# Substitutions in a minibinder against an Actinomycetes carboxymuconolactone decarboxylase-like protein

The target was a carboxymuconolactone decarboxylase-like domain-containing protein from Actinomycetes.

Target sequence: MRRALPGVFPDGDIDLRDGGIADDLLEIGLTSVWGSLWDREGLSPRDRSLVTLSILIALGAESEMRTHFAIGRTNGLTDDEISELIYHAAGYTGFPAATAARNAARAALDS

Starting binder sequence: NKEEKEIDKEADELVKYFKSPRMRKIFKKLFKYFAKQAPEAKEMVKEKKEDLEVFKKKGFSDESLAEYIMFELWRVLKEYKKAQ

All structures and effects on binding described here were computed predictions, not laboratory measurements.

1. The first mutant changed isoleucine 26 to lysine in helix 2 of the starting binder, which had no reliable placement on the target from which to read contacts. Under this substitution, the predicted interaction was essentially unaffected. The mutant could not be placed either, and the start remained the working design.

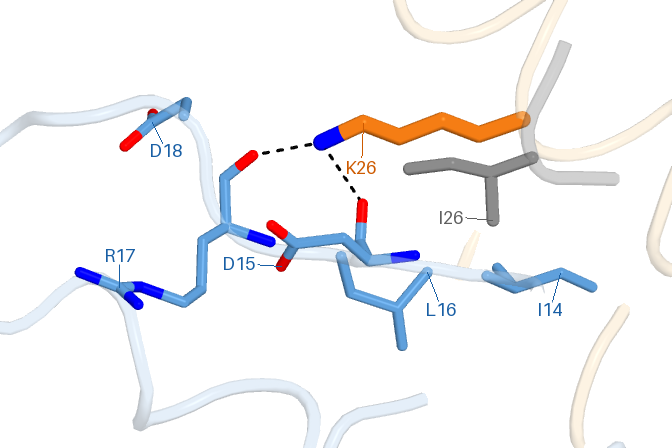
Isoleucine 26 to lysine near target Leu16 and Asp18, with the old side chain gray, the new one orange and target residues blue. Dashes in these pictures mark polar contacts in a single prediction; the text follows the consensus of the predictions, so the two can differ.

2. This mutant combined methionine 23 to arginine in helix 2 with methionine 70 to tyrosine and glutamate 72 to arginine in helix 4, all at positions without assignable contacts. Together they left predicted affinity about the same. The binding mode stayed unresolved, and none was kept.

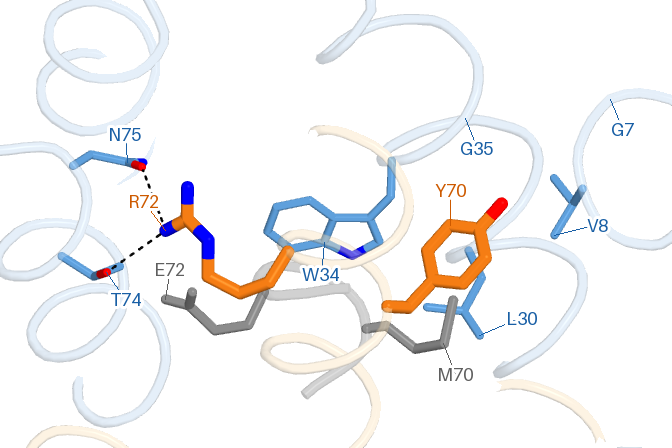
Methionine 70 to tyrosine and glutamate 72 to arginine, with target Leu30, Trp34 and Thr74.

3. Phenylalanine 34 to valine altered another helix 2 residue whose partners were unknown. The computed verdict was an improved binder, which became the working design. The complex now had a defined arrangement, with Val34 grazing target Phe9. The larger ring may have crowded that spot and kept the helix from settling.

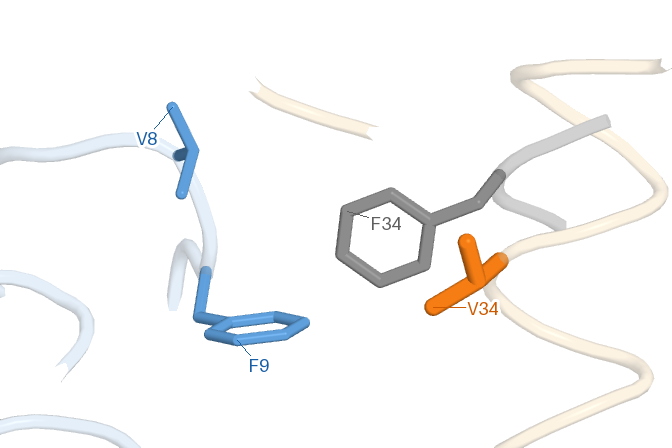
Phenylalanine 34 to valine, beside target Val8 and Phe9.

4. Phenylalanine 71 to aspartate replaced a helix 4 ring that lay against target Trp34, Ile71, Thr74 and Asn75. Interaction was predicted to be strongly disfavoured, and the mutant was dropped. It had no dependable placement, probably because a short, charged side chain could not fill this largely nonpolar site and was costly to bury.

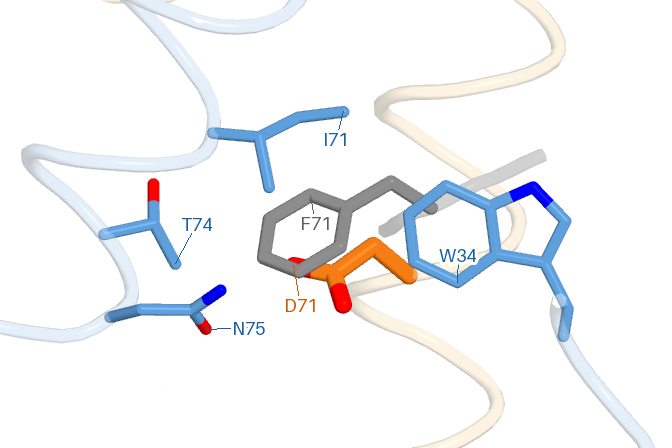
Phenylalanine 71 to aspartate, among target Trp34, Ile71, Thr74 and Asn75.

5. Leucine 30 to phenylalanine in helix 2 accompanied tryptophan 74 to phenylalanine and lysine 78 to histidine in helix 4. Binder Leu30 had brushed target Ile14, Leu16 and Leu30. Trp74 had rested against target Val8, Phe9, Trp34 and Trp38, hydrogen bonding to Asp39 and the Trp34 backbone, while Lys78 formed salt bridges with target Asp39 and Glu41. The substitutions lowered predicted affinity and were discarded. No clear complex emerged. Lost polar contacts around target Asp39 were a plausible cause, though no substitution was tested alone.

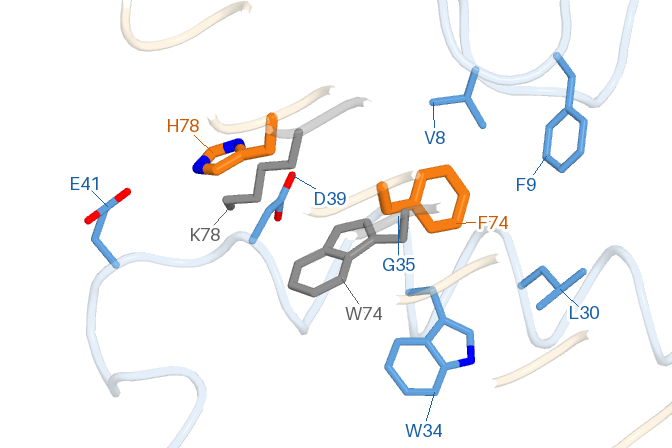
Tryptophan 74 to phenylalanine and lysine 78 to histidine, with target Trp34, Asp39 and Glu41.

6. Valine 54 to tryptophan in helix 3 came with tryptophan 74 to histidine and leucine 77 to methionine in helix 4. Val54 had skimmed target Ala107, Ala108 and Asp110, and Leu77 had shared target Val8 and Phe9 with Trp74. The prediction was an impaired binder, so the working design stood. The mutant's position was uncertain. Histidine may have covered too little of the aromatic patch, but the other changes could also have contributed.

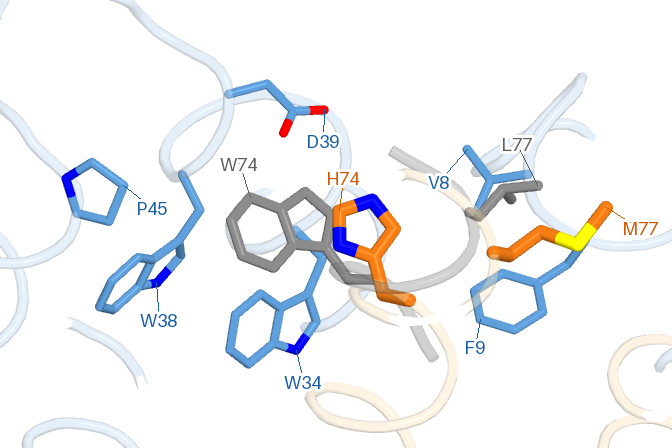
Tryptophan 74 to histidine and leucine 77 to methionine, with target Val8, Phe9, Trp34 and Trp38.

7. Aspartate 51 to glutamate in helix 3 was joined by glutamate 72 to histidine and leucine 73 to proline in helix 4. Asp51 had no consistent partner, while Glu72 and Leu73 lightly touched target Thr74 and Phe9, respectively. Modelled binding was heavily disfavoured, and all were set aside. No contacts could be assigned. Proline, which lacks the backbone hydrogen bond donor a helix needs, was the likeliest cause, although its effect was not isolated.

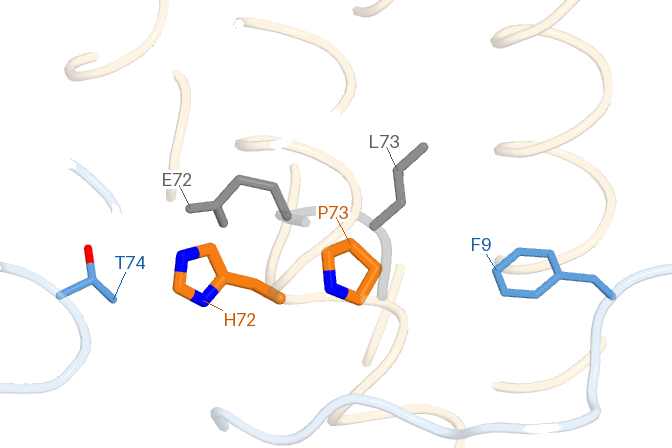
Glutamate 72 to histidine and leucine 73 to proline, near target Phe9 and Thr74.

8. Serine 64 to tyrosine, tyrosine 68 to leucine and tryptophan 74 to phenylalanine all fell in helix 4. Ser64 had hydrogen bonded to target Ser63 and Thr67, Tyr68 had covered target Ala70, and Trp74 had occupied the aromatic patch. The combination sharply lowered predicted affinity and was rejected. The binder lost its defined placement, perhaps because separate footholds along one helix were disturbed together.

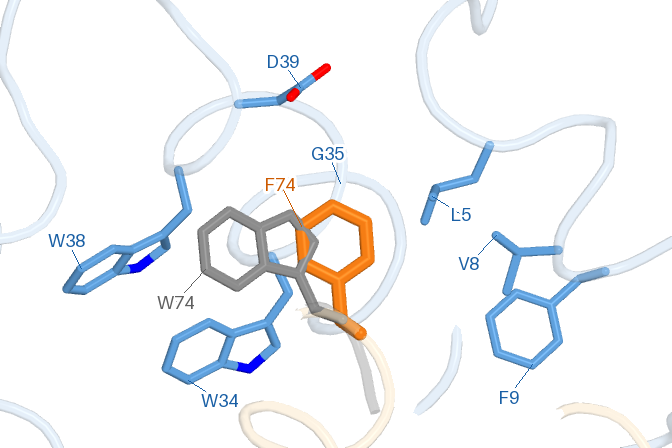
Tryptophan 74 to phenylalanine, with target Phe9, Trp34, Trp38 and Asp39.

9. Phenylalanine 71 to isoleucine put a branched aliphatic group where the ring had met target Trp34, Ile71, Thr74 and Asn75. The computed verdict was a weaker binder, and phenylalanine stayed. The mutant had no trustworthy bound arrangement. Hydrophobicity alone seemed insufficient here, suggesting that the ring's size and flat shape mattered.

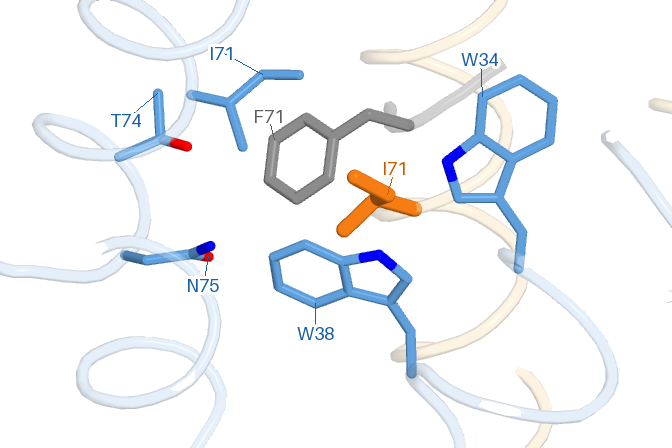
Phenylalanine 71 to isoleucine, among target Trp34, Trp38, Ile71 and Asn75.

10. Isoleucine 26 to lysine returned, with valine 54 to glutamate and glutamate 72 to leucine. Ile26 had leaned on target Leu16, Val54 had just reached the region around target Ala108, and Glu72 had grazed target Thr74. Interaction was predicted to be favoured, and the whole set entered the working design. Lys26 retained the Leu16 contact and formed a salt bridge with target Asp18, while Glu54 and Leu72 had no lasting partners. Binder Lys58 gained a hydrogen bond to the target Asp110 backbone, and Tyr68 shifted from target Ala70 to Ile71. The salt bridge may have helped, but Lys26 alone had made no difference in the starting design, so credit could not be assigned.

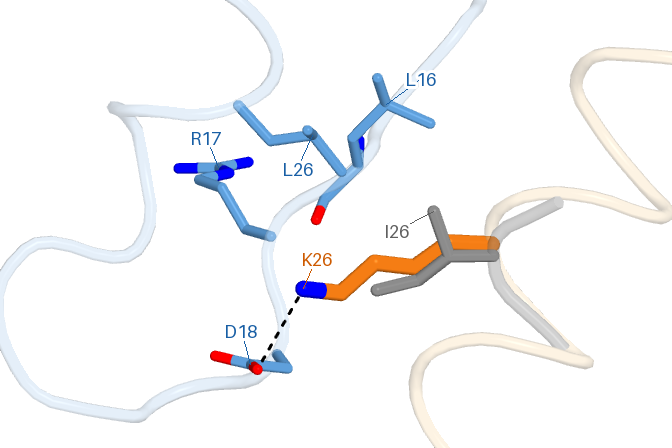
Isoleucine 26 to lysine, with target Leu16, Arg17, Asp18 and Leu26.

11. Phenylalanine 27 to glycine removed a helix 2 side chain that had pressed against target Leu26. This greatly reduced predicted affinity and was not kept. The mutant could not be positioned reliably. Glycine probably both left a hydrophobic gap and loosened the helix.

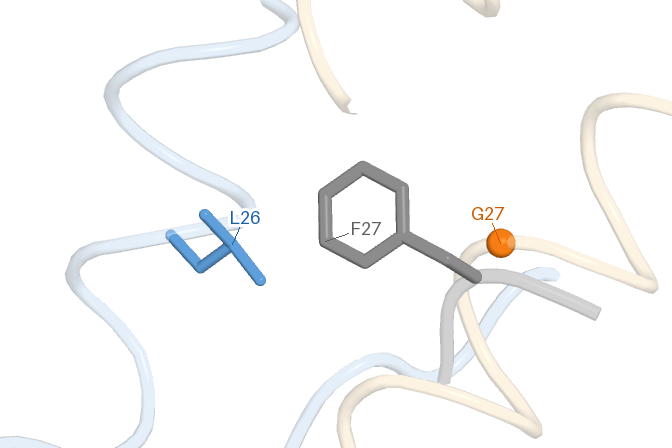
Phenylalanine 27 to glycine near target Leu26, with the mutant overlaid on the working design's pose.

12. Tyrosine 33 to lysine changed a helix 2 residue that lay on target Ile14. The prediction was a roughly equivalent binder, and tyrosine was retained. Lys33 touched target Pro10 instead. Binder Arg22 gained a hydrogen bond to the target Leu16 backbone, Phe27 moved from target Leu26 to Leu16, and Lys26 lost its salt bridge. These gains and losses may have cancelled.

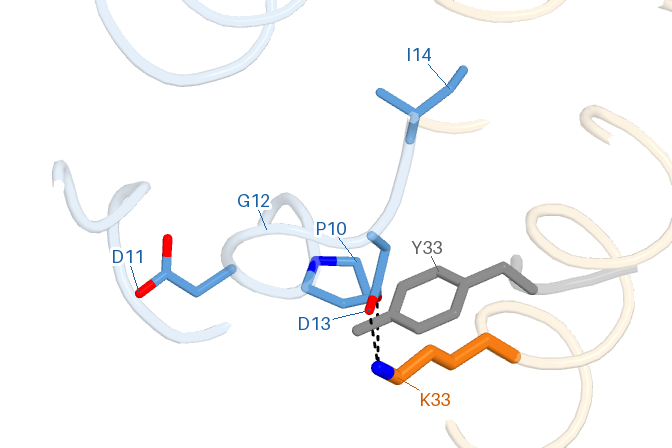
Tyrosine 33 to lysine, beside target Pro10, Asp13 and Ile14.

13. Lysine 26 to threonine shortened the residue that touched target Leu16 and paired with Asp18. Under this substitution, modelled binding was favoured, and the mutant became the working design. Thr26 kept only the Leu16 contact. The contacts did not explain the gain, but the salt bridge was evidently dispensable.

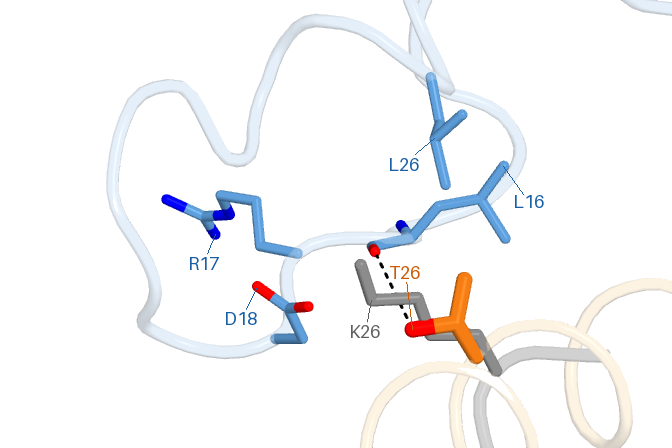
Lysine 26 to threonine, near target Leu16 and Asp18.

14. Glutamate 67 to arginine reversed a helix 4 charge that had sat against target Trp34, Thr67 and His68, hydrogen bonding to the histidine. It cut predicted affinity steeply and was discarded. Arg67 reached instead to target Leu26, Leu30 and Glu64, forming a salt bridge with the last, while binder Lys29 and Tyr33 lost their hydrogen bonds to the target loop. The longer, positive side chain probably could not fit the original site, and new bonds elsewhere did not appear to compensate.

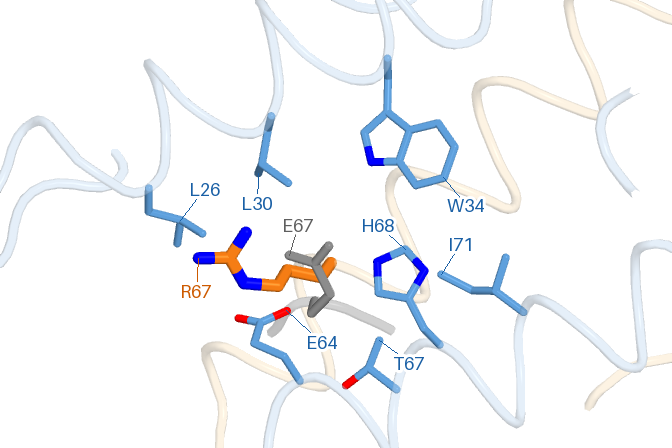
Glutamate 67 to arginine, with target Leu26, Leu30, Trp34, Glu64 and His68.

15. Tyrosine 33 to serine removed a ring that by now contacted target Phe9, Asp13 and Ile14 and hydrogen bonded to Asp13. The computed verdict was an impaired binder, which was dropped. Ser33 found no regular partner, and binder Lys29, Leu30 and Val34 also lost contacts. Serine's hydroxyl presumably sat too close to the helix to reach the target loop.

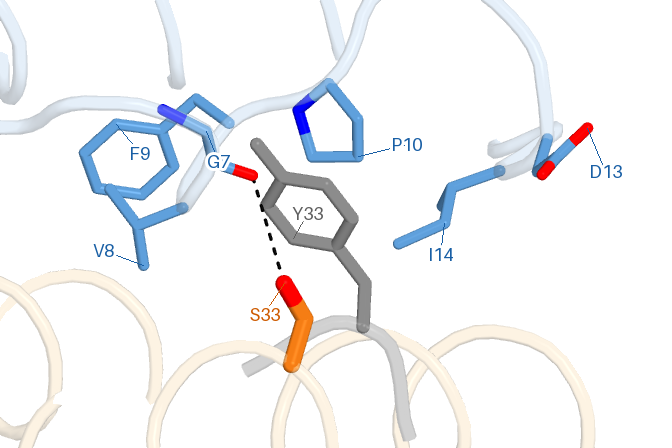
Tyrosine 33 to serine, with target Phe9, Asp13 and Ile14.

16. Tyrosine 33 to histidine placed a smaller ring at the same site beside target Phe9, Asp13 and Ile14. Interaction was predicted to be disfavoured, so tyrosine stayed. His33 touched only target Pro10, and binder Lys29 picked up target Ile14. Losing the Asp13 hydrogen bond may have mattered, since lysine had been tolerated here in a design where Tyr33 did not make that bond.

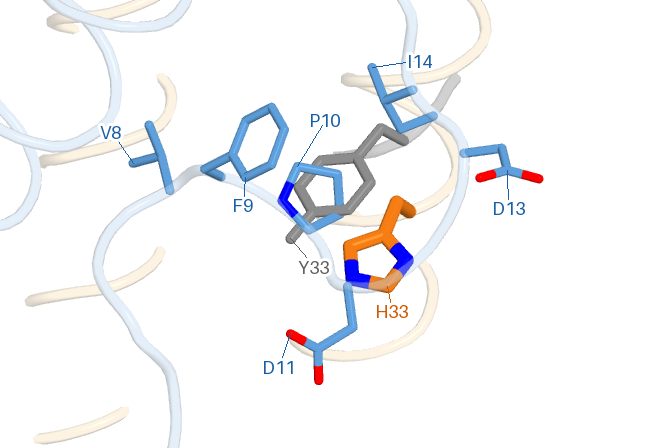
Tyrosine 33 to histidine, with target Phe9, Pro10, Asp13 and Ile14.

17. Phenylalanine 71 to tyrosine added a hydroxyl to the ring lodged among target Trp34, Ile71, Thr74 and Asn75. It lowered predicted affinity and was not adopted. Tyr71 kept all those neighbours and added a hydrogen bond to Asn75. That bond may not have repaid the cost of stripping water from the hydroxyl and fitting it in.

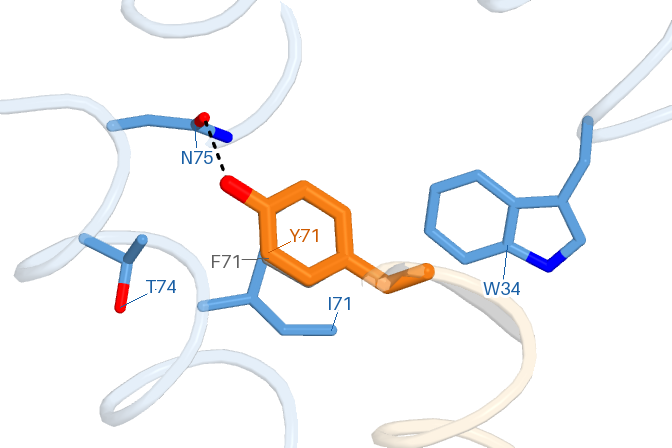
Phenylalanine 71 to tyrosine, among target Trp34, Ile71, Thr74 and Asn75.

18. Serine 64 to glutamate changed the helix 4 residue that hydrogen bonded to target Ser63 and Thr67. The prediction was an improved binder, which became the working design. Binder Glu64 still bonded to Ser63 and, through its own backbone, to Thr67, and it added a salt bridge with target Arg66. This charge pairing probably outweighed the loss of contact between binder Met70 and target Trp34.

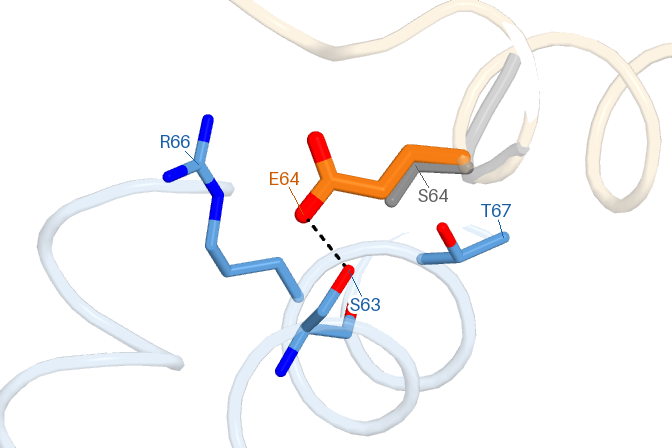
Serine 64 to glutamate, beside target Ser63, Arg66 and Thr67.

19. Threonine 26 to isoleucine was combined with tyrosine 33 to lysine and tryptophan 74 to glutamate. Thr26 had touched target Leu16, Tyr33 the target loop around Asp13, and Trp74 target Phe9, Trp34, Trp38 and Asp39. Modelled interaction was strongly disfavoured, and the mutant was rejected. Ile26 kept the Leu16 contact, and Lys33 formed salt bridges with target Asp11 and Asp13. Glu74 lay against target Val8, Phe9 and Trp34 without tryptophan's hydrogen bonds. An acid on this nonpolar patch, near target Asp39, was the most plausible cause, though it was not tested alone.

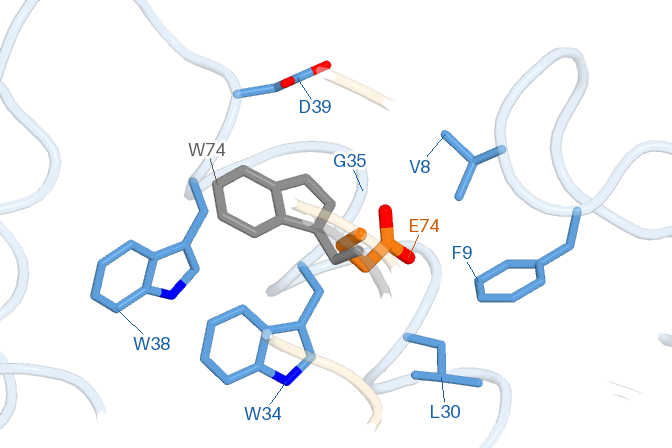
Tryptophan 74 to glutamate, with target Val8, Phe9, Trp34, Trp38 and Asp39.

The best design overall was mutant 18, which was predicted to bind far better than the start. It carried isoleucine 26 to threonine, phenylalanine 34 to valine, valine 54 to glutamate, serine 64 to glutamate and glutamate 72 to leucine.

Final binder sequence: NKEEKEIDKEADELVKYFKSPRMRKTFKKLFKYVAKQAPEAKEMVKEKKEDLEEFKKKGFSDEELAEYIMFLLWRVLKEYKKAQ

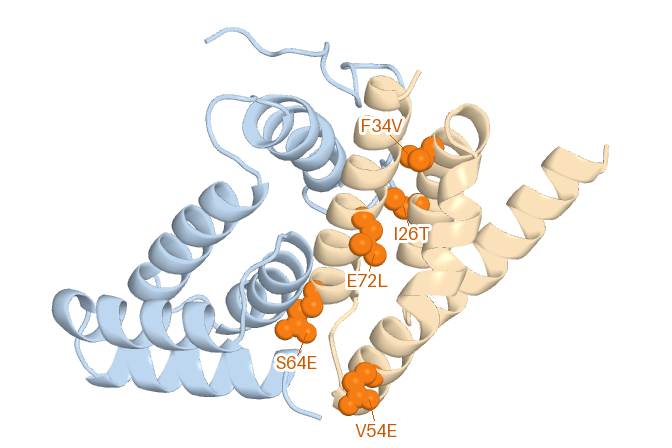
The final complex, with the target pale blue, the binder pale orange and side chains that differ from the start as orange spheres.

The predictions favoured a binder whose helix 4 set aromatic rings around target Trp34, with charged partners on either side. Position 71 did best with phenylalanine, ahead of isoleucine, tyrosine and especially aspartate. Tryptophan at 74 supplied both packing and hydrogen bonds, and every mutant lacking it fared worse, although each carried other changes. Glutamate suited position 67, facing target His68, and position 64, facing target Arg66. Further along, Leu77 covered target Val8 and Phe9, and Lys78 paired with target Asp39 and Glu41, though neither was varied alone.

On helix 2, which followed the target loop from Phe9 to Asp18, the predictions favoured threonine over lysine at 26, phenylalanine over glycine at 27, tyrosine over serine or histidine at 33, and a compact valine at 34. They argued against arginine at 67, acids at 71 and probably 74, and glycine or, less certainly, proline within the contacting helices. An added salt bridge or hydrogen bond did not by itself signal better predicted binding, particularly when it came at the expense of existing packing.